# A nanobody against a bacterial glyoxalase

The target is a bacterial glyoxalase.

Target sequence: MTEKKRPSKSHVAFEAKNKKQVDAWYKAALKAGAKDNGGPGYRTEYWPGYYAAFVYDPDGHNIEVVWWDYSKVAKKRK

Starting nanobody, numbered sequentially along the chain: QVQLAESGGGLVQPGGSLRLSCSASGGGSIIYYNGWYRQAPGKQRELVASILAFGIDITNYADSVKGRFTISRDNVEKRVYLEMNNLKPEDTAVYYCNADTADGEYWGQGTQVTVSS

Structure prediction before any mutation:
Amino acid sequence: MTEKKRPSKSHVAFEAKNKKQVDAWYKAALKAGAKDNGGPGYRTEYWPGYYAAFVYDPDGHNIEVVWWDYSKVAKKRK
Amino acid sequence: QVQLAESGGGLVQPGGSLRLSCSASGGGSIIYYNGWYRQAPGKQRELVASILAFGIDITNYADSVKGRFTISRDNVEKRVYLEMNNLKPEDTAVYYCNADTADGEYWGQGTQVTVSS
Repeated sequence: MTEKKRPSKSHVAFEAKNKKQVDAWYKAALKAGAKDNGGPGYRTEYWPGYYAAFVYDPDGHNIEVVWWDYSKVAKKRK
Repeated sequence: QVQLAESGGGLVQPGGSLRLSCSASGGGSIIYYNGWYRQAPGKQRELVASILAFGIDITNYADSVKGRFTISRDNVEKRVYLEMNNLKPEDTAVYYCNADTADGEYWGQGTQVTVSS
């Protein structure tokens, strides 16, 4: 019986510098054998400009790359 | 633009070892994935080993090479290696280095590995 490894308590996130880096990382991770856990896209329920992708590594840990798109956030007025 | 250059190929006896190296040069692009592929005469190119090159390392191997081949990378020198042990005649092929970046996929020119007594 396969033990339920997912969701794991372990969650590691890395910051990307732009949207293209998130997309490229996700494609590369799947190509390298990671399991899909959520393709690139905005997760506005977390934060308006939260753009991220998620995979499981071979040990079942949730690995994420995120870009904070500050252009989606209204600037404060004085 | 990334340029890839393989080295370390050659003629070796069955049971022998070789270490392939792939160097990456060129401006600006982050490499997210490295792969070693091989193509024998009359066969399709096949994946030998791959490594996710950003964040946490994830490696993958063809079943035919598991336990004999090891992929690794050196982030400082911008190199990826394939250590090949216990080589067999069926490992004879041209070996190609592959890299994926945000800007595209890149290939080296290939290095010949010949395993023959």

All structures and effects on binding described here come from computation, not experiment.

## Trial 1: p.Asn98Ser

The binder's Asn98, in CDR3, only grazes target Lys31. With the starting design as the baseline, p.Asn98Ser raises predicted affinity and becomes the current lead. Ser98 makes no steady target contact, but the binder's Phe54 gains a backbone hydrogen bond to target Trp25, and its Ile58 reaches target Ala32. The benefit is probably indirect, through how the nanobody settles.

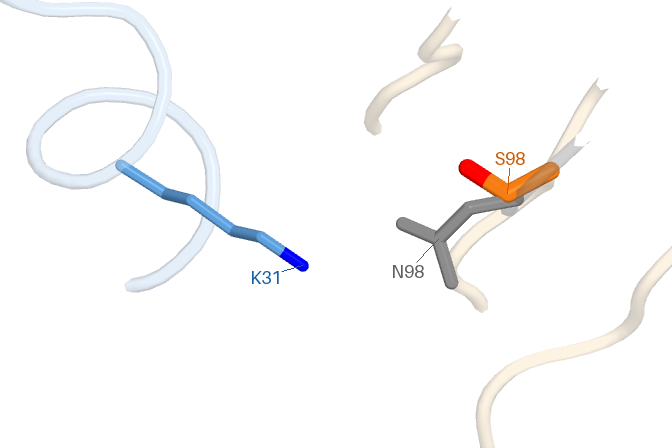
The p.Asn98Ser site near target Lys31, with the old side chain gray, the new one orange and target residues blue. The close-ups each come from a single predicted structure, whose polar contacts are dashed; only those that persist from model to model count as bonds in the text.

## Trial 2: p.Tyr32Thr/p.Ile56Lys

Tyr32, in CDR1, lies against target Gln21, Ala24 and Trp25; Ile56, in CDR2, meets target Phe14, Asp57 and Ile63. Predicted affinity following these substitutions turns out lower. Lys56 adds a salt bridge to target Asp57 and a hydrogen bond to His61, while Thr32 keeps only Ala24. The polar gains may not repay the lost aromatic packing.

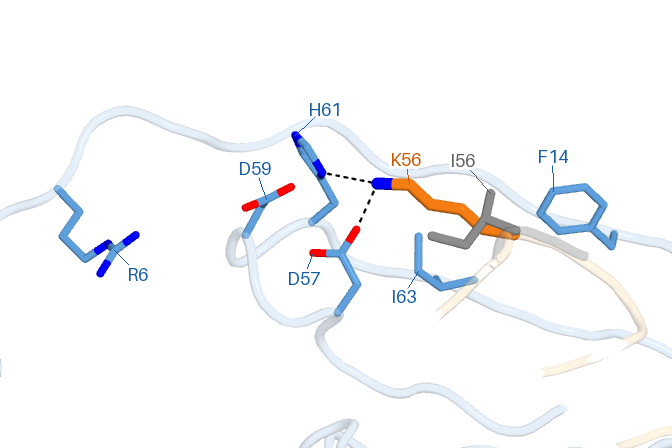
The p.Ile56Lys site with target Phe14, Asp57, His61 and Ile63.

## Trial 3: p.Tyr33Ile/p.Ile56Leu/p.Asp103Gly

Tyr33, in CDR1, rests on target Lys31 and Ala32, and Ile56 on target Phe14, Asp57 and Ile63. Asp103, in CDR3, forms a salt bridge with target Lys20. The binder ends up binding far worse in the prediction, with no reliable pose. Losing an aromatic ring and a charge pair could both contribute.

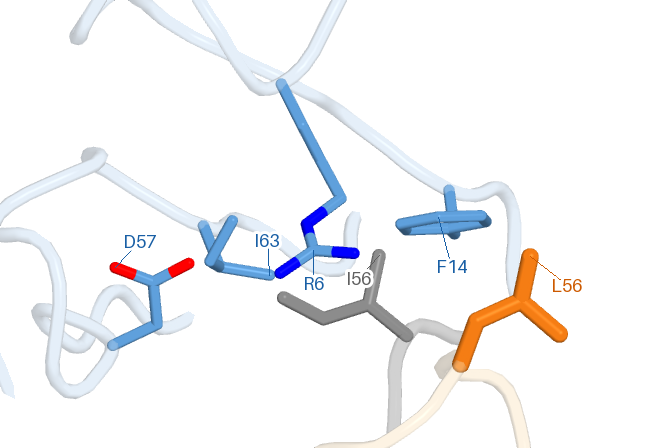
The p.Ile56Leu site, laid onto the lead's pose, with target Phe14, Asp57 and Ile63.

## Trial 4: p.Gly55Arg

Gly55, in CDR2, just brushes target Phe14. Against the current lead, p.Gly55Arg sharply lowers predicted affinity. The complex cannot be modelled with confidence. Glycine permits backbone angles that other residues resist, and this loop may need them.

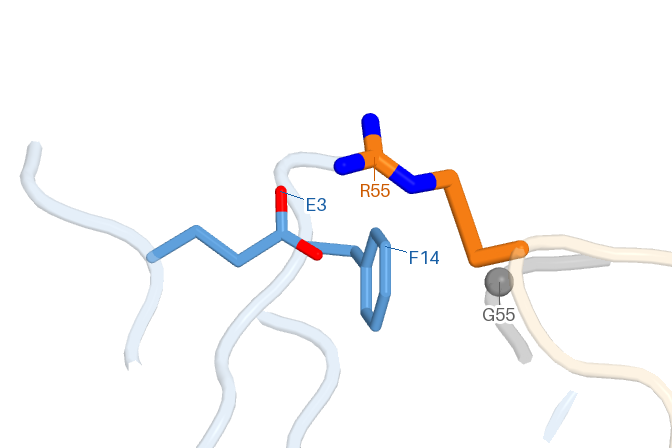
The p.Gly55Arg site, laid onto the lead's pose, with target Glu3 and Phe14.

## Trial 5: p.Ala102Tyr

Ala102, in CDR3, sits against target Lys20. Computed affinity following p.Ala102Tyr turns out lower. Tyrosine makes only glancing contact with that lysine, and the neighbouring Asp103 loses its salt bridge to it. The ring probably disturbs an arrangement that a methyl group accommodates.

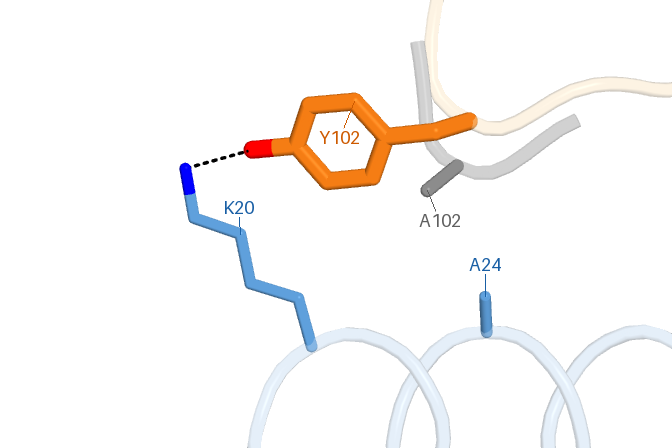
The p.Ala102Tyr site with target Lys20 and Ala24.

## Trial 6: p.Tyr32Leu/p.Phe54Tyr/p.Ile56Val

Tyr32 covers target Gln21, Ala24 and Trp25. Phe54, in CDR2, contacts target Trp25 and Val65, while Ile56 meets target Phe14, Asp57 and Ile63. With these substitutions, the binder ends up with better predicted binding and becomes the current lead.

Tyr54 gives up Val65 but retains both the packing and the backbone hydrogen bond with Trp25, and adds a hydrogen bond to the backbone of target Glu15. Leu32 keeps Ala24, Val56 keeps Phe14 and Ile63, and the binder's Tyr33 gains target Ala28. The added hydroxyl is a plausible contributor, though no substitution is isolated.

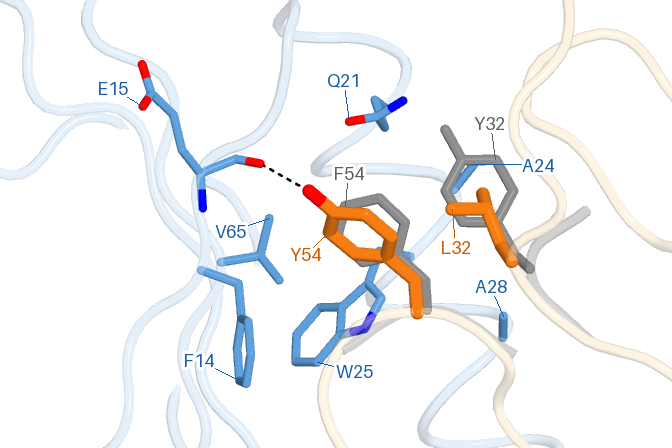
The p.Phe54Tyr and p.Tyr32Leu sites with target Glu15, Ala24, Trp25 and Val65.

## Trial 7: p.Gly55Arg

Gly55, now flanked by Tyr54 and Val56, still skims target Phe14. Relative to the new lead, p.Gly55Arg greatly lowers predicted affinity. Arginine lies against Phe14, but Tyr54 loses its backbone hydrogen bond to target Trp25, suggesting that a side chain here displaces the loop.

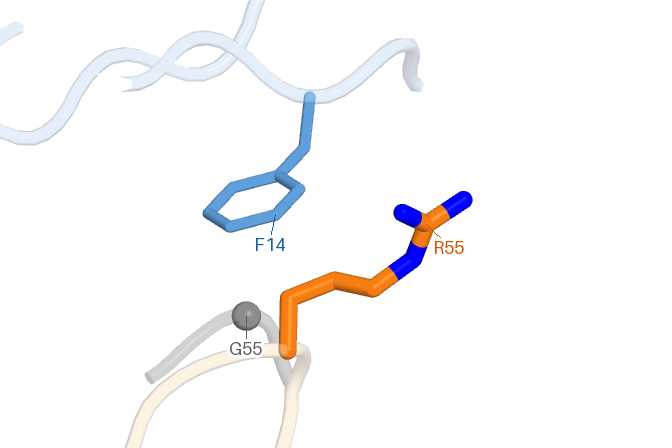
The p.Gly55Arg site with target Phe14.

## Trial 8: p.Leu32His/p.Asp103Trp

Leu32 touches target Ala24, and Asp103 pairs with target Lys20. Modelled affinity following these substitutions turns out much lower. His32 spreads across target Gln21, Ala24 and Trp25, but Trp103 only grazes Lys20 and Gln21. Broader packing apparently cannot offset the missing charge pair, although histidine may carry its own cost.

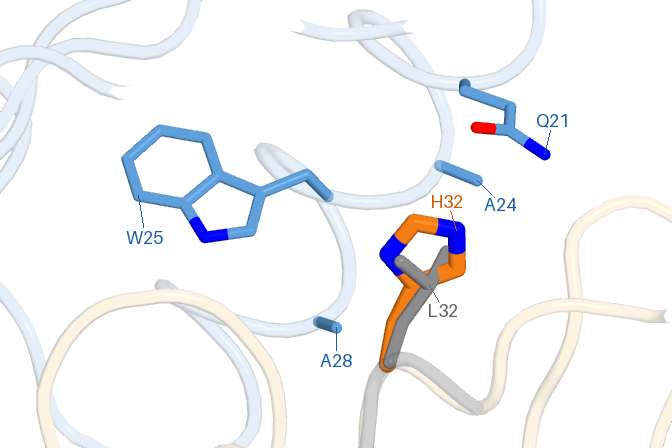
The p.Leu32His site with target Gln21, Ala24, Trp25 and Ala28.

## Trial 9: p.Ile30Val/p.Gly55Glu

Ile30, in CDR1, leans on target Lys17, and Gly55 lightly touches target Phe14. This variant ends up binding worse in the model. Val30 leaves Lys17 and merely brushes target Gln21. Glu55 contacts Phe14, but Tyr54 loses its backbone bond to target Trp25 and Val56 loses target Ile63. Since opposite charges at position 55 both accompany loss of that bond, shape probably matters more than charge.

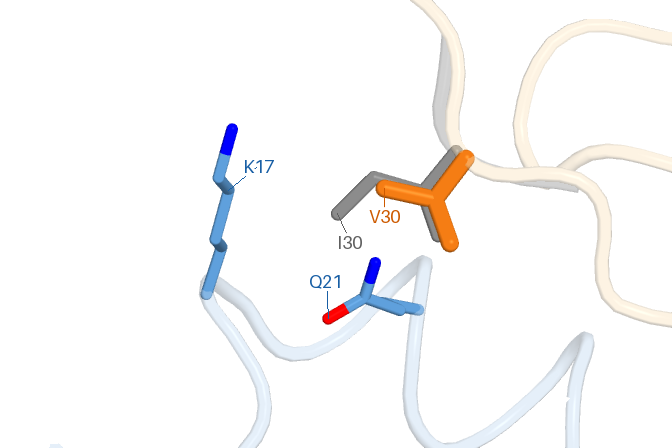
The p.Ile30Val site with target Lys17 and Gln21.

## Trial 10: p.Leu32Val/p.Gly55Leu/p.Thr59Ile

Leu32 meets target Ala24, while Gly55 and Thr59, in CDR2, skim target Phe14 and Ala32 respectively. Compared with the current lead, these substitutions lower predicted affinity steeply. Val32 and Leu55 both broaden their nonpolar contacts, and Ile59 has no steady partner. Tyr54, however, loses its hydrogen bonds to target Glu15 and Trp25, which likely outweighs the extra packing.

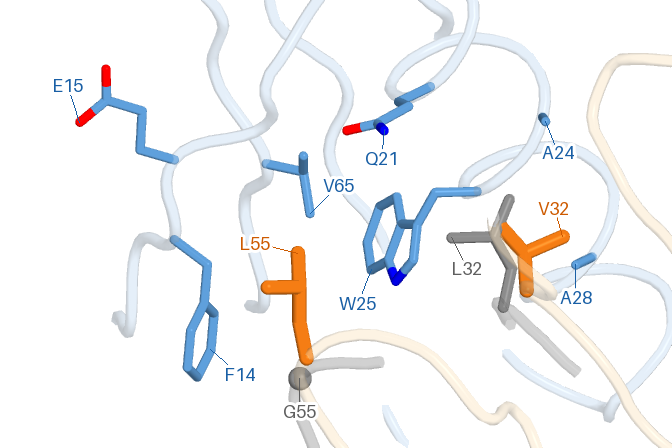
The p.Leu32Val and p.Gly55Leu sites with target Phe14, Ala24, Trp25, Ala28 and Val65.

## Trial 11: p.Asn34Met/p.Ala53Thr

Neither Asn34, in CDR1, nor Ala53, in CDR2, steadily contacts the target. Predicted affinity following these substitutions turns out higher, and the variant becomes the current lead. Met34 and Thr53 also stay off the target, so contacts do not explain the gain. Better internal support for the loops is one possibility.

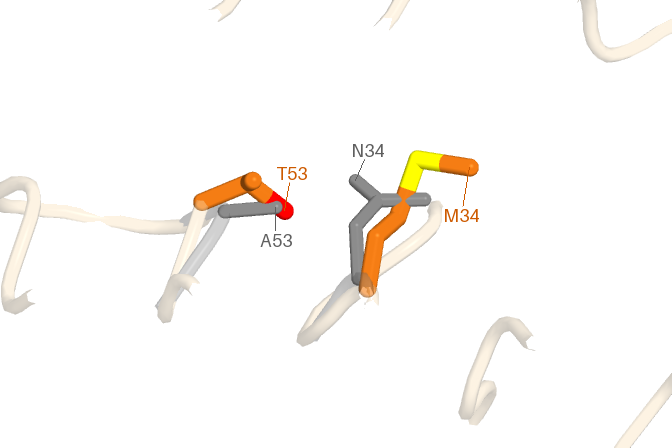
The p.Asn34Met and p.Ala53Thr sites, with no target residue close enough to draw.

## Trial 12: p.Ile58Val/p.Asp100Trp/p.Asp103Gly

Ile58, in CDR2, nestles against target Ala32, Asp57 and Pro58. In CDR3, Asp100 and Asp103 form salt bridges with target Lys31 and Lys20 respectively. The substituted binder ends up with far weaker predicted binding and no dependable pose. Removing both acidic partners is a likely cause, though shortening Ile58 may contribute.

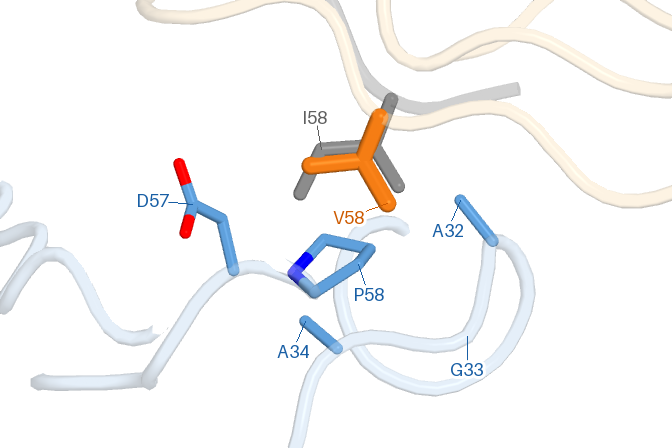
The p.Ile58Val site with target Ala32, Asp57 and Pro58.

## Trial 13: p.Leu52Trp

Leu52, in CDR2, fits against target Trp25, Ala28 and Ala29. Taking the current lead as the baseline, p.Leu52Trp lowers predicted affinity drastically. No convincing pose emerges. The small alanines let the binder approach this helix closely, probably leaving too little room for an indole ring.

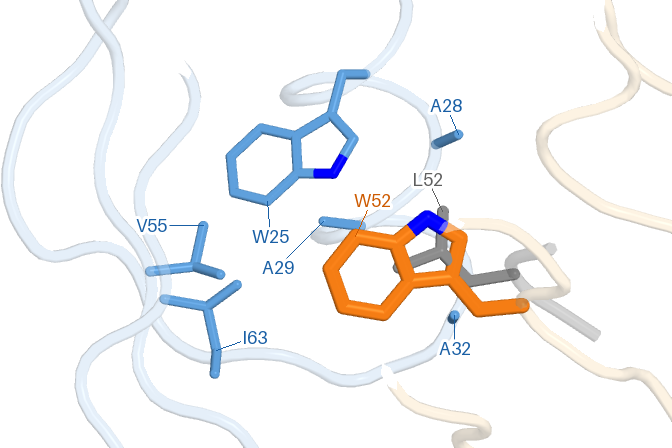
The p.Leu52Trp site with target Trp25, Ala28, Ala29 and Ile63.

## Trial 14: p.Tyr33Gln/p.Thr101Ala/p.Ala102Pro

Tyr33 spans target Ala28, Lys31 and Ala32. In CDR3, Thr101 brushes target Ala24 and Ala102 rests on target Lys20. Computed affinity following these substitutions turns out far lower. Gln33 keeps only Ala28, and Ala101 has no steady contact. Pro102 touches target Lys20, Gln21 and Ala24, but Asp103 loses its salt bridge, while the binder's Glu105 gains one to Lys31. Reduced helix coverage and a reshaped CDR3 may share the cost.

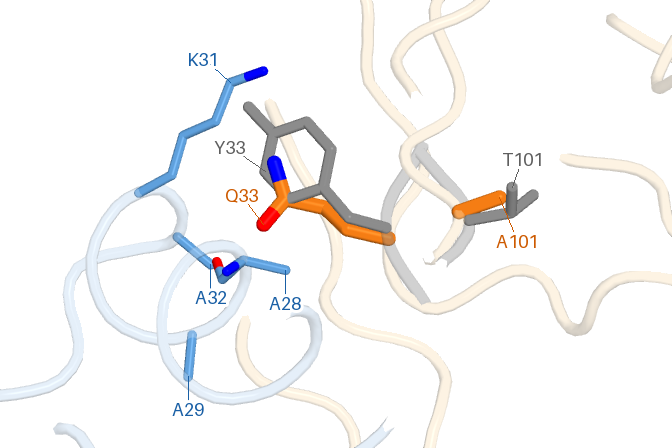
The p.Tyr33Gln and p.Thr101Ala sites with target Ala28, Lys31 and Ala32.

## Trial 15: p.Ile30Leu/p.Ala102Tyr

Ile30 contacts target Lys17, and Ala102 contacts target Lys20. With this pair, the binder ends up binding worse in the prediction. Leu30 trades Lys17 for a faint touch on target Gln21. Tyr102 now lies against Lys20 and Gln21, yet Asp103 again loses its salt bridge, suggesting that the ring interferes even when it finds contacts.

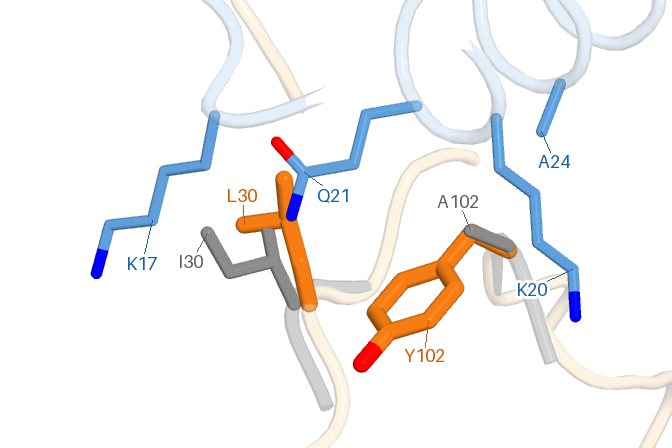
The p.Ala102Tyr and p.Ile30Leu sites with target Lys17, Lys20, Gln21 and Ala24.

## Trial 16: p.Gly55Gln/p.Asp100Gln

Gly55 grazes target Phe14, and Asp100 pairs with target Lys31. Against the current lead, these substitutions greatly lower predicted affinity. Neutral Gln100 only skims target Lys27 and Lys31, although the binder's Glu105 takes up a salt bridge with the latter. Gln55 contacts Phe14, while Tyr54 loses its backbone bond to target Trp25 and Val56 loses target Ile63. The recurring CDR2 disturbance probably accounts for part of the decline.

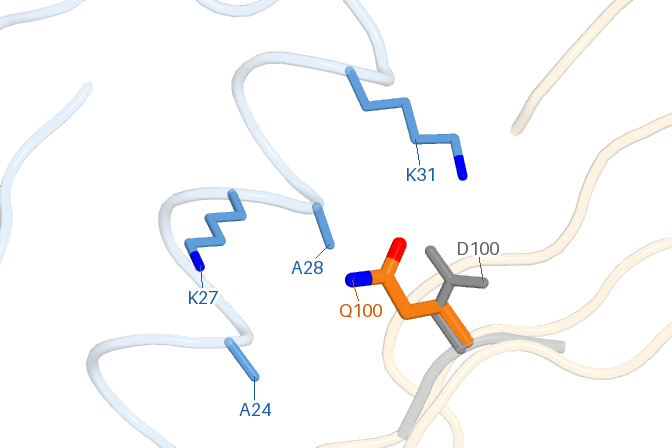
The p.Asp100Gln site with target Lys27 and Lys31.

## What this target wants from a binder

The best design comes from trial 11 and carries p.Tyr32Leu/p.Asn34Met/p.Ala53Thr/p.Phe54Tyr/p.Ile56Val/p.Asn98Ser. Its interface is modelled confidently, and its predicted binding is far better than that of the starting nanobody.

Final sequence: QVQLAESGGGLVQPGGSLRLSCSASGGGSIILYMGWYRQAPGKQRELVASILTYGVDITNYADSVKGRFTISRDNVEKRVYLEMNNLKPEDTAVYYCSADTADGEYWGQGTQVTVSS

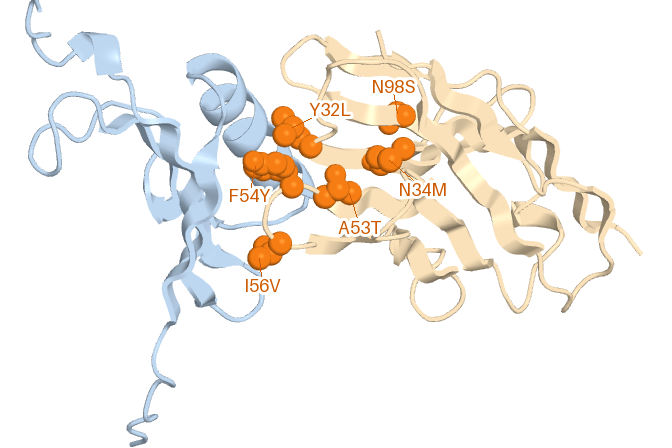
The final complex, with the target pale blue, the binder pale orange and the substituted side chains as orange spheres.

The predictions favor close, largely nonpolar coverage of the target's alanine-rich helix by the binder's Leu32, Tyr33 and Leu52. Aliphatic Val56 and Ile58 extend that surface toward target Phe14, Ile63 and Pro58, and Ile30 reaches target Lys17. At binder position 54, they favor an aromatic ring against target Trp25, with tyrosine adding a hydrogen bond to target Glu15. Flexible Gly55 appears to preserve this geometry.

In CDR3, they favor acidic residues at positions 100 and 103, facing target Lys31 and Lys20, with a small alanine at 102. Ser98 and the Met34/Thr53 pair help without steady target contact.

The predictions disfavor every side chain tried at binder position 55, and large rings at 52 or 102. Added packing does not compensate in any variant that gives up the backbone hydrogen bond to target Trp25 or the salt bridge to target Lys20.